# A nanobody against the helix and neighbouring strand of an acylphosphatase

A glutamate projected from a helix of the target, and in the starting model three consecutive serines of the nanobody's CDR2 gathered around its carboxylate. The target was an acylphosphatase from Candidatus Beckwithbacteria bacterium, possibly one domain of the full protein. All structures and binding effects described here, however believable, were computed and not measured.

Target sequence: MKKHLNITITGRVQGVGFRFFVKSLATKFNLSGFVKNQINGSVYLEIEGDTPNIEEFLVKIKQGPRNAKVQDFKIEEVKIKNFASFEILR

Starting nanobody: EVQLVESGGGLVQAGGSLRLSCAASGSISGPILMGWYRQAPGKQRVVVASISSSGFTGYSNSVKGRFTISRDNAKNTVYLQMNSLKPEDTAVYYCWLQRLDSSNYWGQGTQVTVSS

The predicted pose of the binder on its target:
């Protein structure tokens, strides 16, 4: 079953390669959507795909890349938007 | 509402083992992730291990190979088996649960103290 999740990630998550880490994982797990840095220092992403792929993605981004310190997630499921690809946005 | 109750903490010598348990009760439908954080004195709370509803696991680099997270779906309980404990593992360990409606829940914490 496909899901769409909106995710906000706080901690030491900007300037540490986090957006590229997210895109790499999203591509690996066949997820579409986007990721961007927010002015308040958080990282925001939306992902769409099959539930098992999303679950494996989530446990990996929870750890983050080597130099990141992920402190909190805020996760909300919303309706599918049918993204065509996964993009890094600015 | 969801209540999380941790148990299994205590004092252990370096090299020893402990098994933490976290029982979830209440309105527990729909969690996407469960897991454990820890907070050492004077430091921020950080993730230790997580497990998805389908059983995918993730570990911080500092505990890989020593800690194992697992779950018992029939009991709505997650476990953290902690082996080869080091003084650096000394912290309050918090059980944590994330739902898909933006809600998350924390236990009260259990103290783990590893003496040298």
């Amino acid at each position: 079953m496909k899901k769409h999740l909106n995710i906000t990630i706080t901690g030491r998550v900007q300037g540490v390669g986090f957006r590229f880490f997210v895109k790499s994982l999203a591509t690996k797990f066949n997820l579409s959507g986007f990721v961007k840095n927010q002015i308040n220092g958080s990282v925001y992403l939306e992902i769409e795909g099959d539930t098992p792929n999303i679950e494996e993605f989530l446990v990996k981004i929870k750890q983050g890349p080597r130099n990141a310190k992920v402190q909190d997630f805020k996760i909300e499921e919303v309706k599918i938007k049918n993204f065509a690809s996964f993009e890094i946005l600015r | 509402e969801v209540q999380l109750v941790e148990s299994g903490g205590g004092l252990v010598q370096a090299g020893g083992s402990l098994r933490l348990s976290c029982a979830a009760s209440g309105s527990i439908s729909g969690p996407i992730l469960m897991g454990w954080y820890r907070q050492a004195p004077g430091k921020q709370r950080v993730v230790v291990a997580s497990i998805s509803s389908s059983g995918f696991t993730g570990y911080s680099n500092s505990v890989k190979g020593r800690f194992t997270i697992s779950r018992d779906n029939a009991k709505n309980t997650v476990y953290l088996q902690m082996n080869s404990l080091k003084p650096e593992d000394t912290a309050v360990y918090y059980c944590w649960l994330q739902r898909l409606d933006s809600s998350n829940y924390w236990g009260q914490g259990t103290q783990v103290t590893v003496s040298s």

Residues are numbered sequentially along each chain, not by an antibody scheme. The glutamate was the target's Glu55. Binder framework residues met Lys62 and Gln63 further along its helix, while CDR3 ran beside the target strand carrying Ile75 and Glu77. Each step made substitutions in the working design, the best so far, and was compared with it.

## CDR3 beside the strand

Step 1 introduced Q98W and D101V in CDR3. Binder Gln98 had rested against the target's Ile75, which Asp101 only grazed. The variant was predicted to bind far worse and was dropped. No reliable docking emerged. A bulky indole may have crowded the strand, but the two substitutions could not be separated.

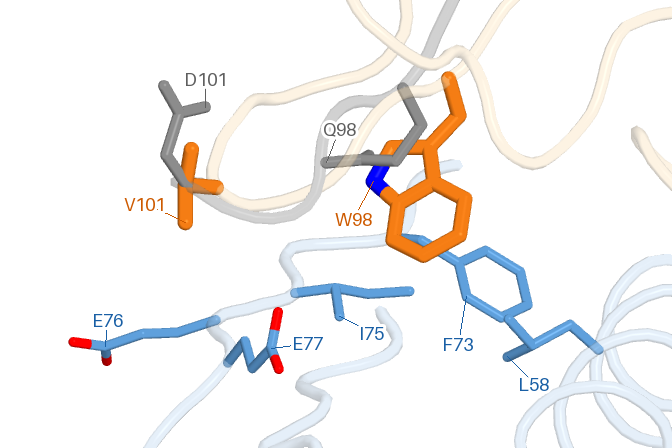
Q98W and D101V near the target's Phe73, Ile75 and Glu77, with old side chains gray, new ones orange and target residues blue. Here and below, any dashes link polar atoms that lie close in one sampled model; the text counts only contacts that most of the models share.

## CDR2 on the helix

Step 2 paired S54D with Y59R. Binder Ser54 had hydrogen-bonded to the target's Glu55 through both backbone and side chain, and Tyr59 had brushed its Gln63. The predicted effect was strongly negative, and the binder could not be placed with confidence. Aspartate would swap a hydrogen-bond donor for a negative charge beside a carboxylate, a likely problem, though arginine may have contributed.

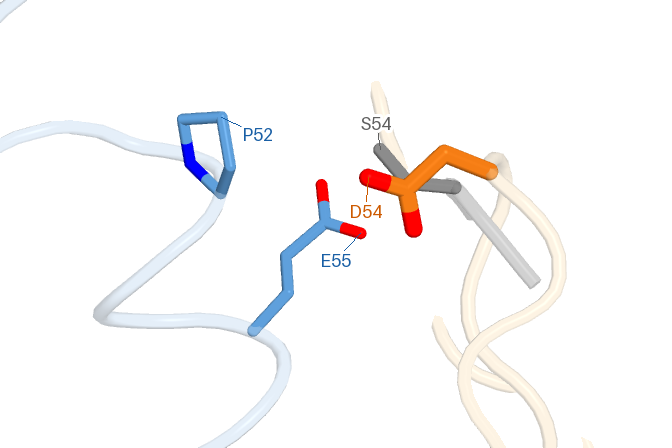
S54D near the target's Pro52 and Glu55, with the variant laid onto the earlier pose.

Step 3 tried S50R alone, at a CDR2 serine in faint contact with the target's Val59, Lys62 and Gln63. It came out far behind in the prediction, with no dependable complex. Arginine probably lacked room against the helix and would also have brought a positive charge near that lysine.

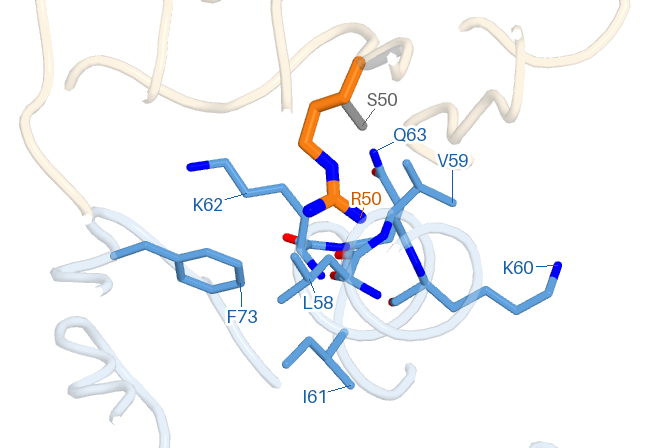
S50R among the target's Val59, Lys62 and Gln63, with the variant laid onto the earlier pose.

Step 4 was F56Y. The binder's phenylalanine had lain across the target's Pro52, Glu55, Glu56 and Val59. This variant was predicted to bind more weakly. Tyrosine still touched both glutamates but left the proline and valine, suggesting that its hydroxyl shifted the ring off the nonpolar part of the patch.

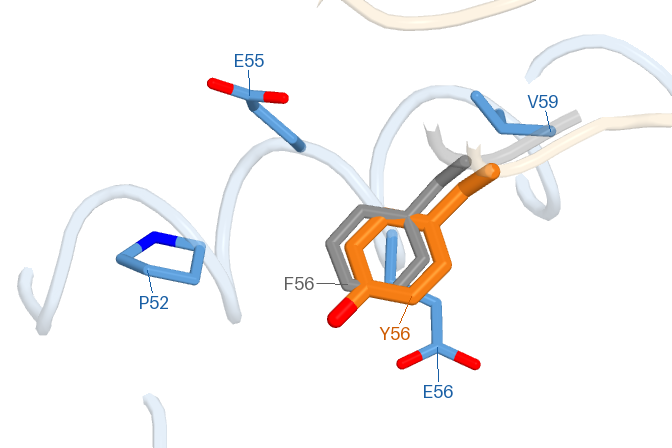
F56Y with the target's Pro52, Glu55, Glu56 and Val59.

Step 5 combined S52N with Q98W. Binder Ser52 had sat against the target's Glu55 and hydrogen-bonded to it, while Gln98 leaned on its Ile75. By the model, this pair was much less likely to bind, and its position was uncertain. Both replacements added bulk at existing contacts, so either could have been responsible.

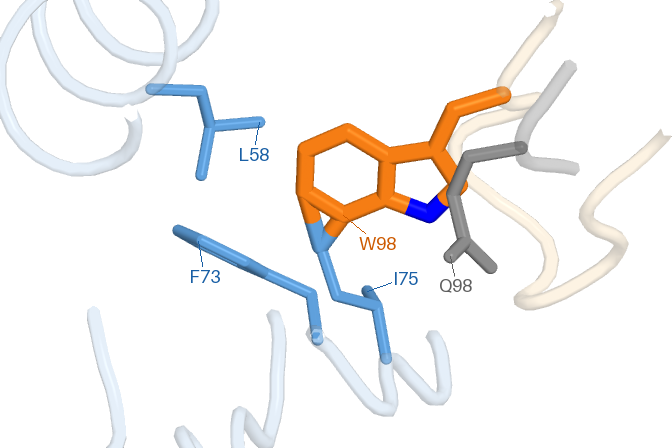
Q98W with the target's Leu58, Phe73 and Ile75.

Step 6 made G58R, at a CDR2 glycine just within reach of the target's Val59 and Gln63. The variant was predicted to bind much worse and found no convincing placement. Having no side chain may be what let this stretch of the binder lie close to the helix.

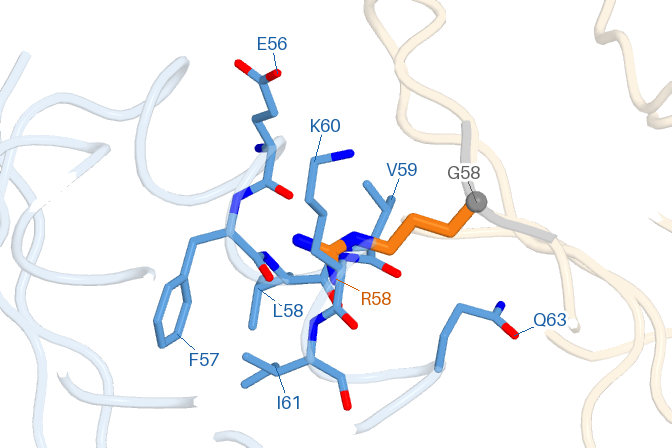
G58R near the target's Val59, Lys60 and Gln63, with the variant laid onto the earlier pose.

Step 7 brought S52M and S53Y, replacing two binder serines that hydrogen-bonded to the target's Glu55. The predicted effect was heavily negative, and no trustworthy complex formed. Methionine has no hydroxyl and tyrosine holds its own far from the backbone, so the compact ring of donors was probably disrupted.

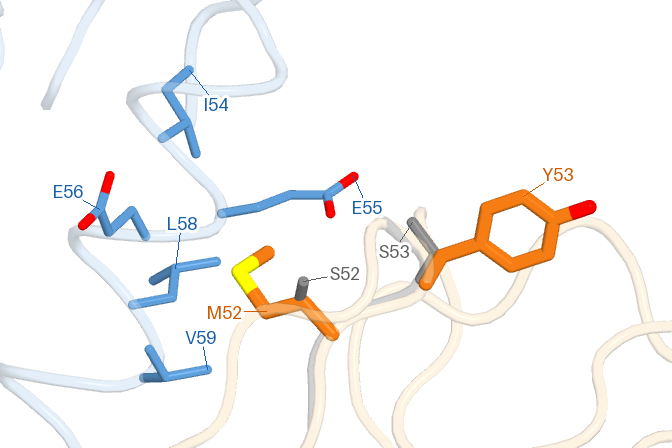
S52M and S53Y around the target's Glu55, Leu58 and Val59, with the variant laid onto the earlier pose.

## The length of CDR3

Step 8 tried L100R and S102Y. Binder Leu100 had touched the target's Leu5 and paired its backbone with that of Glu77, and Ser102 had made a similar backbone bond with Ile75. The variant fell far behind in the prediction, without a credible docking. The strand pairing may have been disturbed, but neither substitution was isolated.

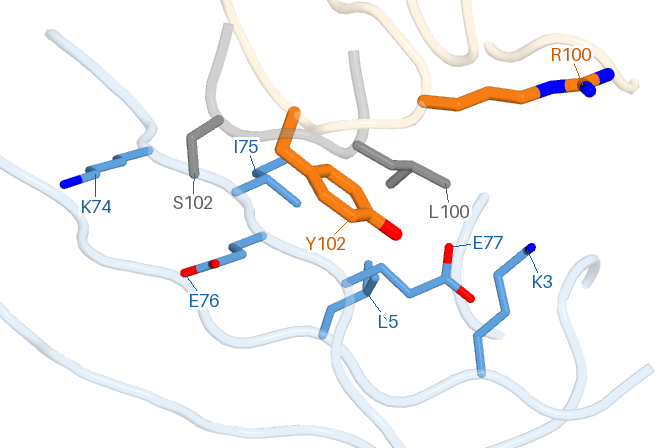
S102Y and L100R beside the target's Lys3, Leu5, Ile75 and Glu77, with the variant laid onto the earlier pose.

Step 9 was W96Q, at the base of CDR3, where tryptophan had pressed against the target's Lys62. It was predicted to bind better and became the working design, the first to replace the start. Glutamine hydrogen-bonded to that lysine and to the target's Asp72. Binder Gln98 gained a bond to the target's Phe73 backbone, while Tyr37 lost one to the Gln71 backbone. A smaller side chain with a polar end plausibly suited these charged neighbours.

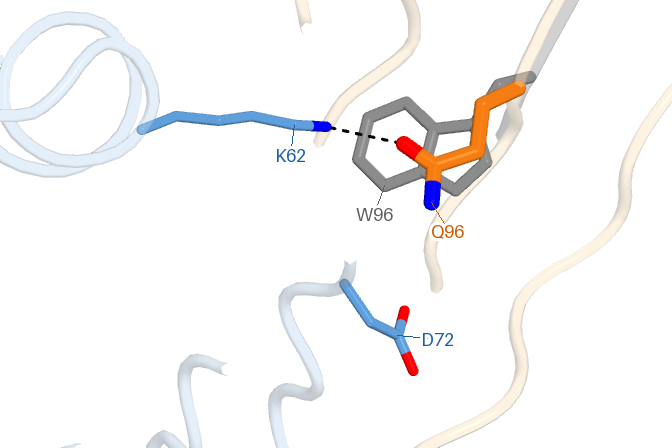
W96Q with the target's Lys62 and Asp72.

## The flanks of CDR2 and the tip of CDR3

Step 10 made S50V and L100K. Binder Ser50 had skimmed the target's Val59, Lys62 and Gln63. Leu100 now lay against the target's Leu5 and Glu77, still pairing backbones with the latter. The variant was predicted to bind far more weakly. The new lysine formed a salt bridge with the target's Glu77 but approached its like-charged Lys3 and lost the backbone bond. Valine added no real packing, and binder Ile32, Tyr37 and Ser60 each lost a helix contact. The salt bridge apparently could not offset this wider loosening.

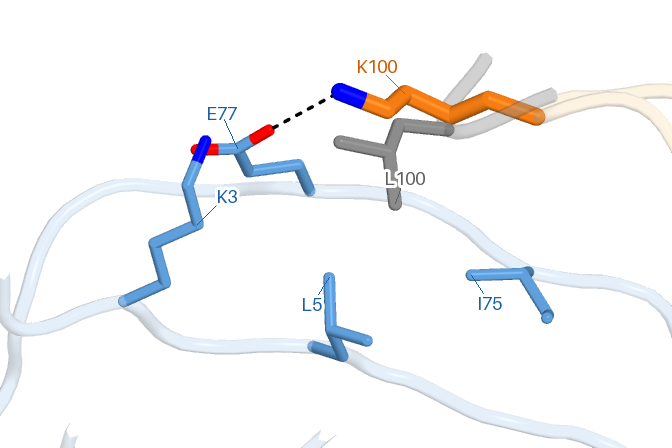
L100K among the target's Lys3, Leu5, Ile75 and Glu77.

Step 11 changed the same two positions, with S50H near the target's Lys62 and L100I at the contact with its Leu5 and Glu77. The predicted effect was again strongly negative. Histidine met the target's Lys62, and isoleucine moved to its Lys3 and Leu58, giving up the Glu77 backbone bond. Binder Pro31 and Leu33 gained helix contacts while Ile32, Tyr37 and Val47 lost some. The binder seemed to have shifted, perhaps because position 50 had little room for anything beyond serine.

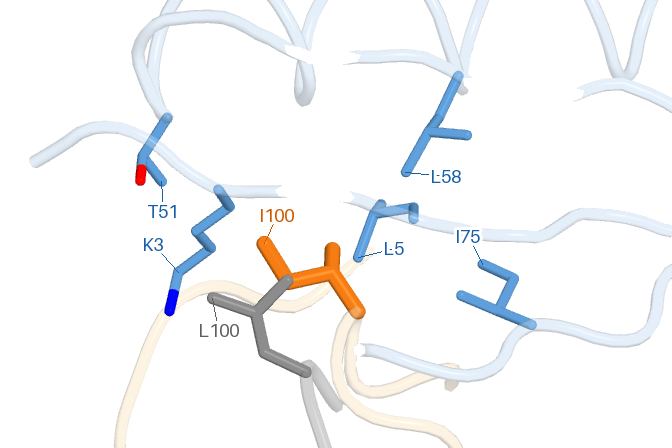
L100I with the target's Lys3, Leu5 and Leu58, with the old binder laid onto the new pose.

Step 12 joined G58R to L100A. In the working design, binder Gly58 made a backbone hydrogen bond to the target's Gln63, and Leu100 covered its Leu5 and Glu77. The variant was much less likely to bind, by the model, and had no reliable placement. G58R had done similar damage alone, so alanine's own effect remained unknown.

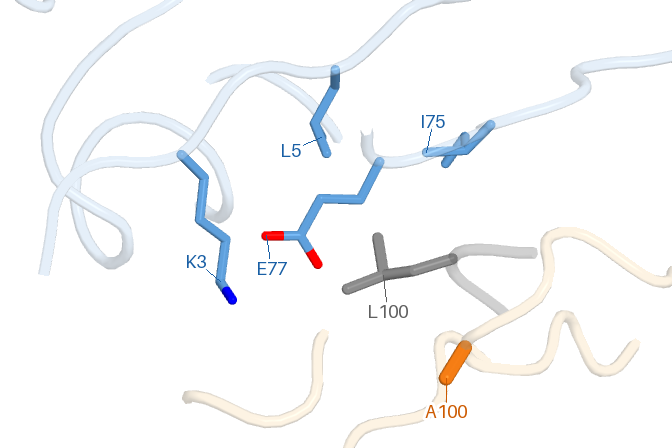
L100A near the target's Leu5, Ile75 and Glu77, with the variant laid onto the earlier pose.

Step 13 tested Y59K and S102Y. Binder Tyr59 had grazed the target's Gln63, and Ser102 had paired backbones with its Ile75. The pair came out far behind in the prediction. Lysine remained peripheral, while the new tyrosine only brushed that isoleucine and lost the backbone bond. Binder Val47 moved from the target's Gln63 to Val70, and Ile32 and Tyr37 lost helix packing. S102Y had now appeared in two poor variants, suggesting without proving that a large ring interfered with strand pairing.

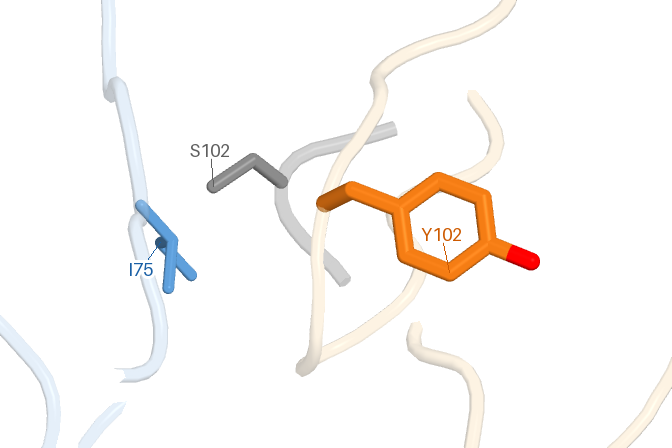
S102Y beside the target's Ile75, with the old binder laid onto the new pose.

Step 14 returned to F56Y, now alongside binder Gln96, with the phenylalanine still spanning the target's Pro52, Glu55, Glu56 and Val59. It was predicted to bind far worse, a larger loss than before. Tyrosine again kept only the glutamates. Binder Ile32 and the Ser53 side chain also lost contact with the target's Glu55, and Leu100 stopped packing against its Glu77. The disturbance from one hydroxyl appeared to spread across the interface.

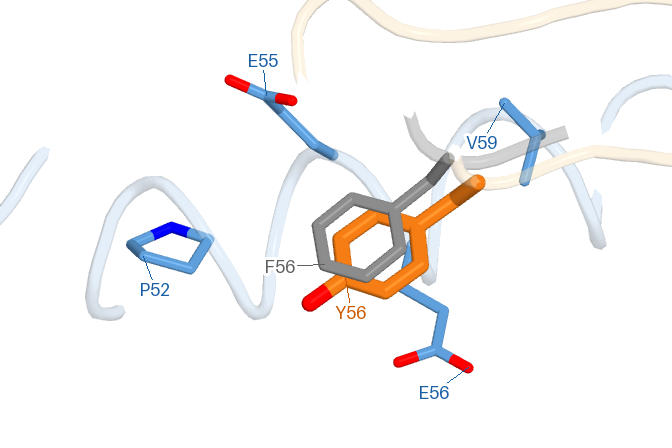
F56Y against the target's Pro52, Glu55, Glu56 and Val59.

## The strand and the end of the helix

Step 15 introduced L100I and N104S in CDR3. Binder Leu100 had contacted the target's Leu5 and Glu77, and Asn104 had hydrogen-bonded to its Asp72 and Phe73 backbone. This variant was predicted to bind more tightly and became the working design. Isoleucine lay against the target's Ile75 and Glu77 without the backbone bond, and serine kept the link to Asp72. Binder Ile32 reached the target's Leu58, while Tyr37 traded packing on Lys62 for packing and a backbone bond at Gln71. The shorter serine may have let the surfaces settle together, though neither substitution could be credited alone. The result also cast more suspicion on histidine in step 11.

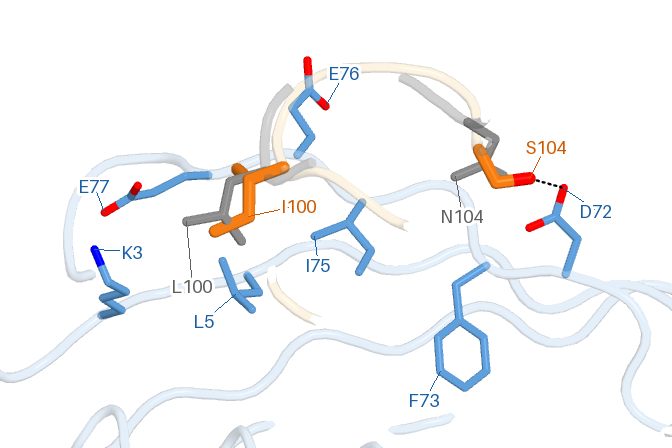
L100I and N104S along the target's Asp72, Phe73, Ile75 and Glu77.

Step 16 made T57W and Y59R, at CDR2 residues that lightly touched the target's Val59 and Gln63, respectively. The predicted effect was strongly negative. Tryptophan gained no real packing, though the arginine's backbone bonded to that glutamine. Binder Ile32, Arg45 and Val47 lost contacts with the target's Leu58, Gln71 and Gln63, respectively. The local contacts did not explain so large a drop.

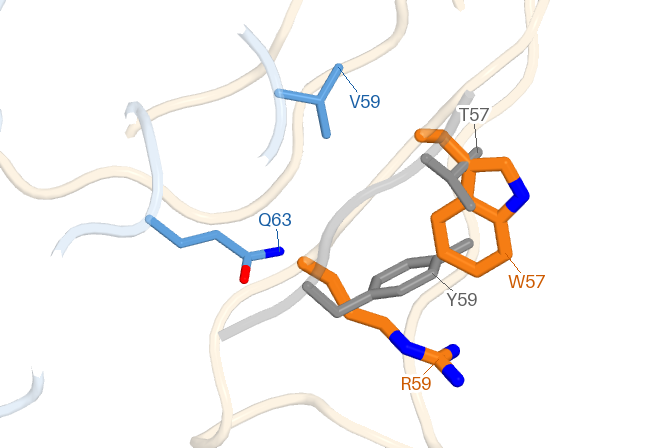
Y59R and T57W near the target's Val59 and Gln63.

Step 17 combined Q96Y with I100R. Binder Gln96 had hydrogen-bonded to the target's Lys62 and Asp72, and Ile100 had rested on its Ile75 and Glu77. The variant came out ahead in the prediction and was carried forward. Tyrosine packed against the target's Lys62, as binder Tyr37 now did again. Arginine restored the backbone bond with the target's Glu77 and lay along its Lys3 despite their like charges. Tyrosine, like glutamine, is smaller than the original tryptophan and has a polar end, which may suit position 96. The renewed strand pairing may also have helped, but their shares were unresolved.

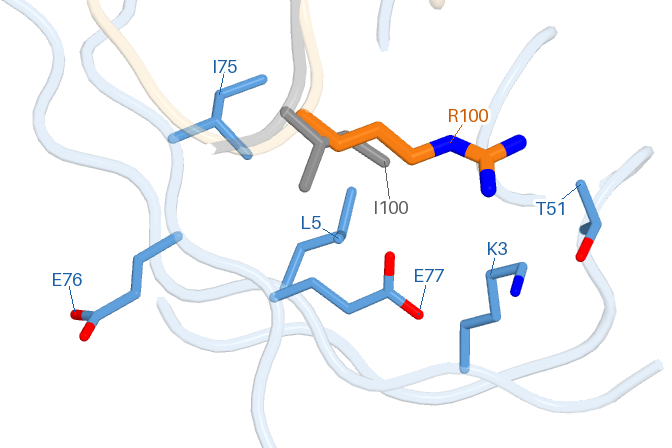
I100R with the target's Lys3, Leu5, Ile75 and Glu77.

## Around the target's Glu55

Step 18 was S52T, at the binder serine that both touched and hydrogen-bonded to the target's Glu55. It was predicted to bind far more weakly, with no dependable docking. Threonine keeps the hydroxyl and adds only a methyl group, so the likely cause was a very tight fit, consistent with the earlier, larger replacements here.

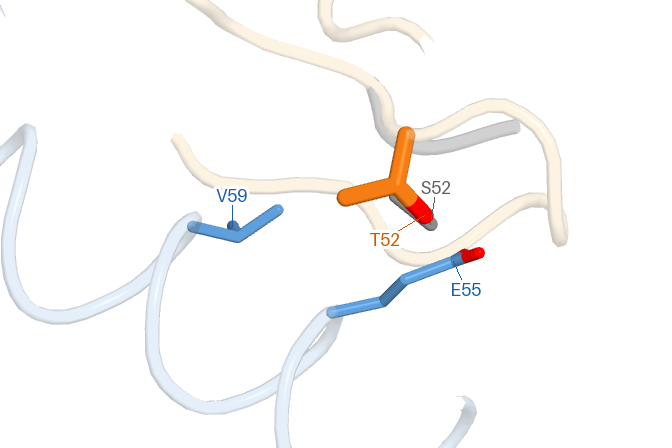
S52T beside the target's Glu55 and Val59, with the variant laid onto the earlier pose.

Step 19 paired S52N with R99W. Binder Ser52 still held the target's Glu55, and Arg99 in CDR3 made only glancing contact with its Ile75. By the model, the variant was far less likely to bind, and its placement was unresolved. Asparagine fitted the pattern of oversized residues at position 52, although tryptophan could have added to the loss.

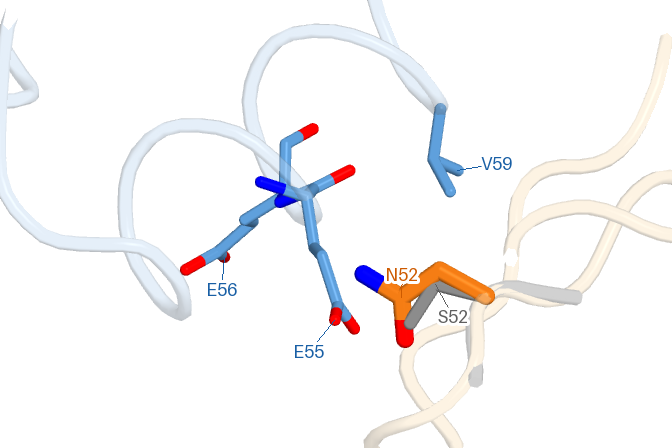
S52N near the target's Glu55, Glu56 and Val59, with the variant laid onto the earlier pose.

## What the target favored

The best design came from step 17 and differed from the start by W96Y, L100R and N104S, all in CDR3. It was predicted to bind far better than the starting nanobody, with a confidently modelled interface.

Final nanobody: EVQLVESGGGLVQAGGSLRLSCAASGSISGPILMGWYRQAPGKQRVVVASISSSGFTGYSNSVKGRFTISRDNAKNTVYLQMNSLKPEDTAVYYCYLQRRDSSSYWGQGTQVTVSS

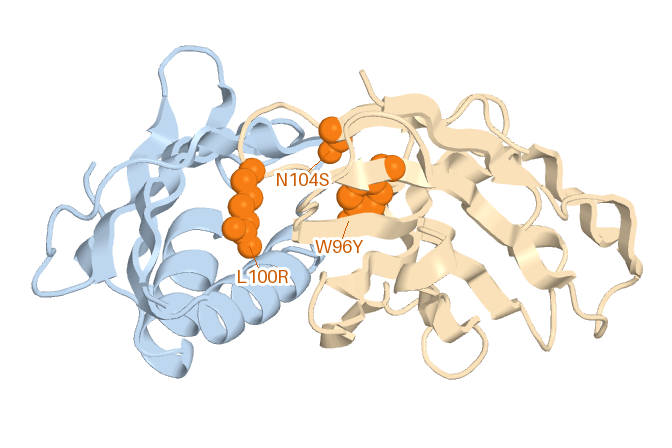
The whole final complex, with the target pale blue, the binder pale orange and side chains that differ from the start as orange spheres.

On the helix, the predictions favored small hydroxyl donors at binder positions 52 to 54 around the target's Glu55, with even threonine too much at 52. They preferred phenylalanine to tyrosine at binder position 56, over the target's Pro52, and kept binder Ser50 and Gly58 small. Nonpolar binder Ile32 and Leu33 covered the target's Leu58, while framework Tyr37, Arg45, Val47 and Ser60 held the region around its Lys62, Gln63 and Gln71, though these binder residues were never varied.

Along the strand, the favored design used binder Gln98 against the target's Phe73 and Ile75, backbone pairing from Ser102 and Arg100 to its Ile75 and Glu77, and Ser104 as a small donor to its Asp72. Position 96, facing the target's Lys62, did better with glutamine or tyrosine than with tryptophan. Position 100 accepted leucine, isoleucine or arginine in suitable combinations.

The predictions argued most directly against added bulk at binder positions 50, 52 and 58 and a ring hydroxyl at 56. Less certainly, since these came only in pairs, they disfavored an acid beside the target's Glu55, basic residues at binder position 59, and large aromatics at 53, 57, 98, 99 and 102.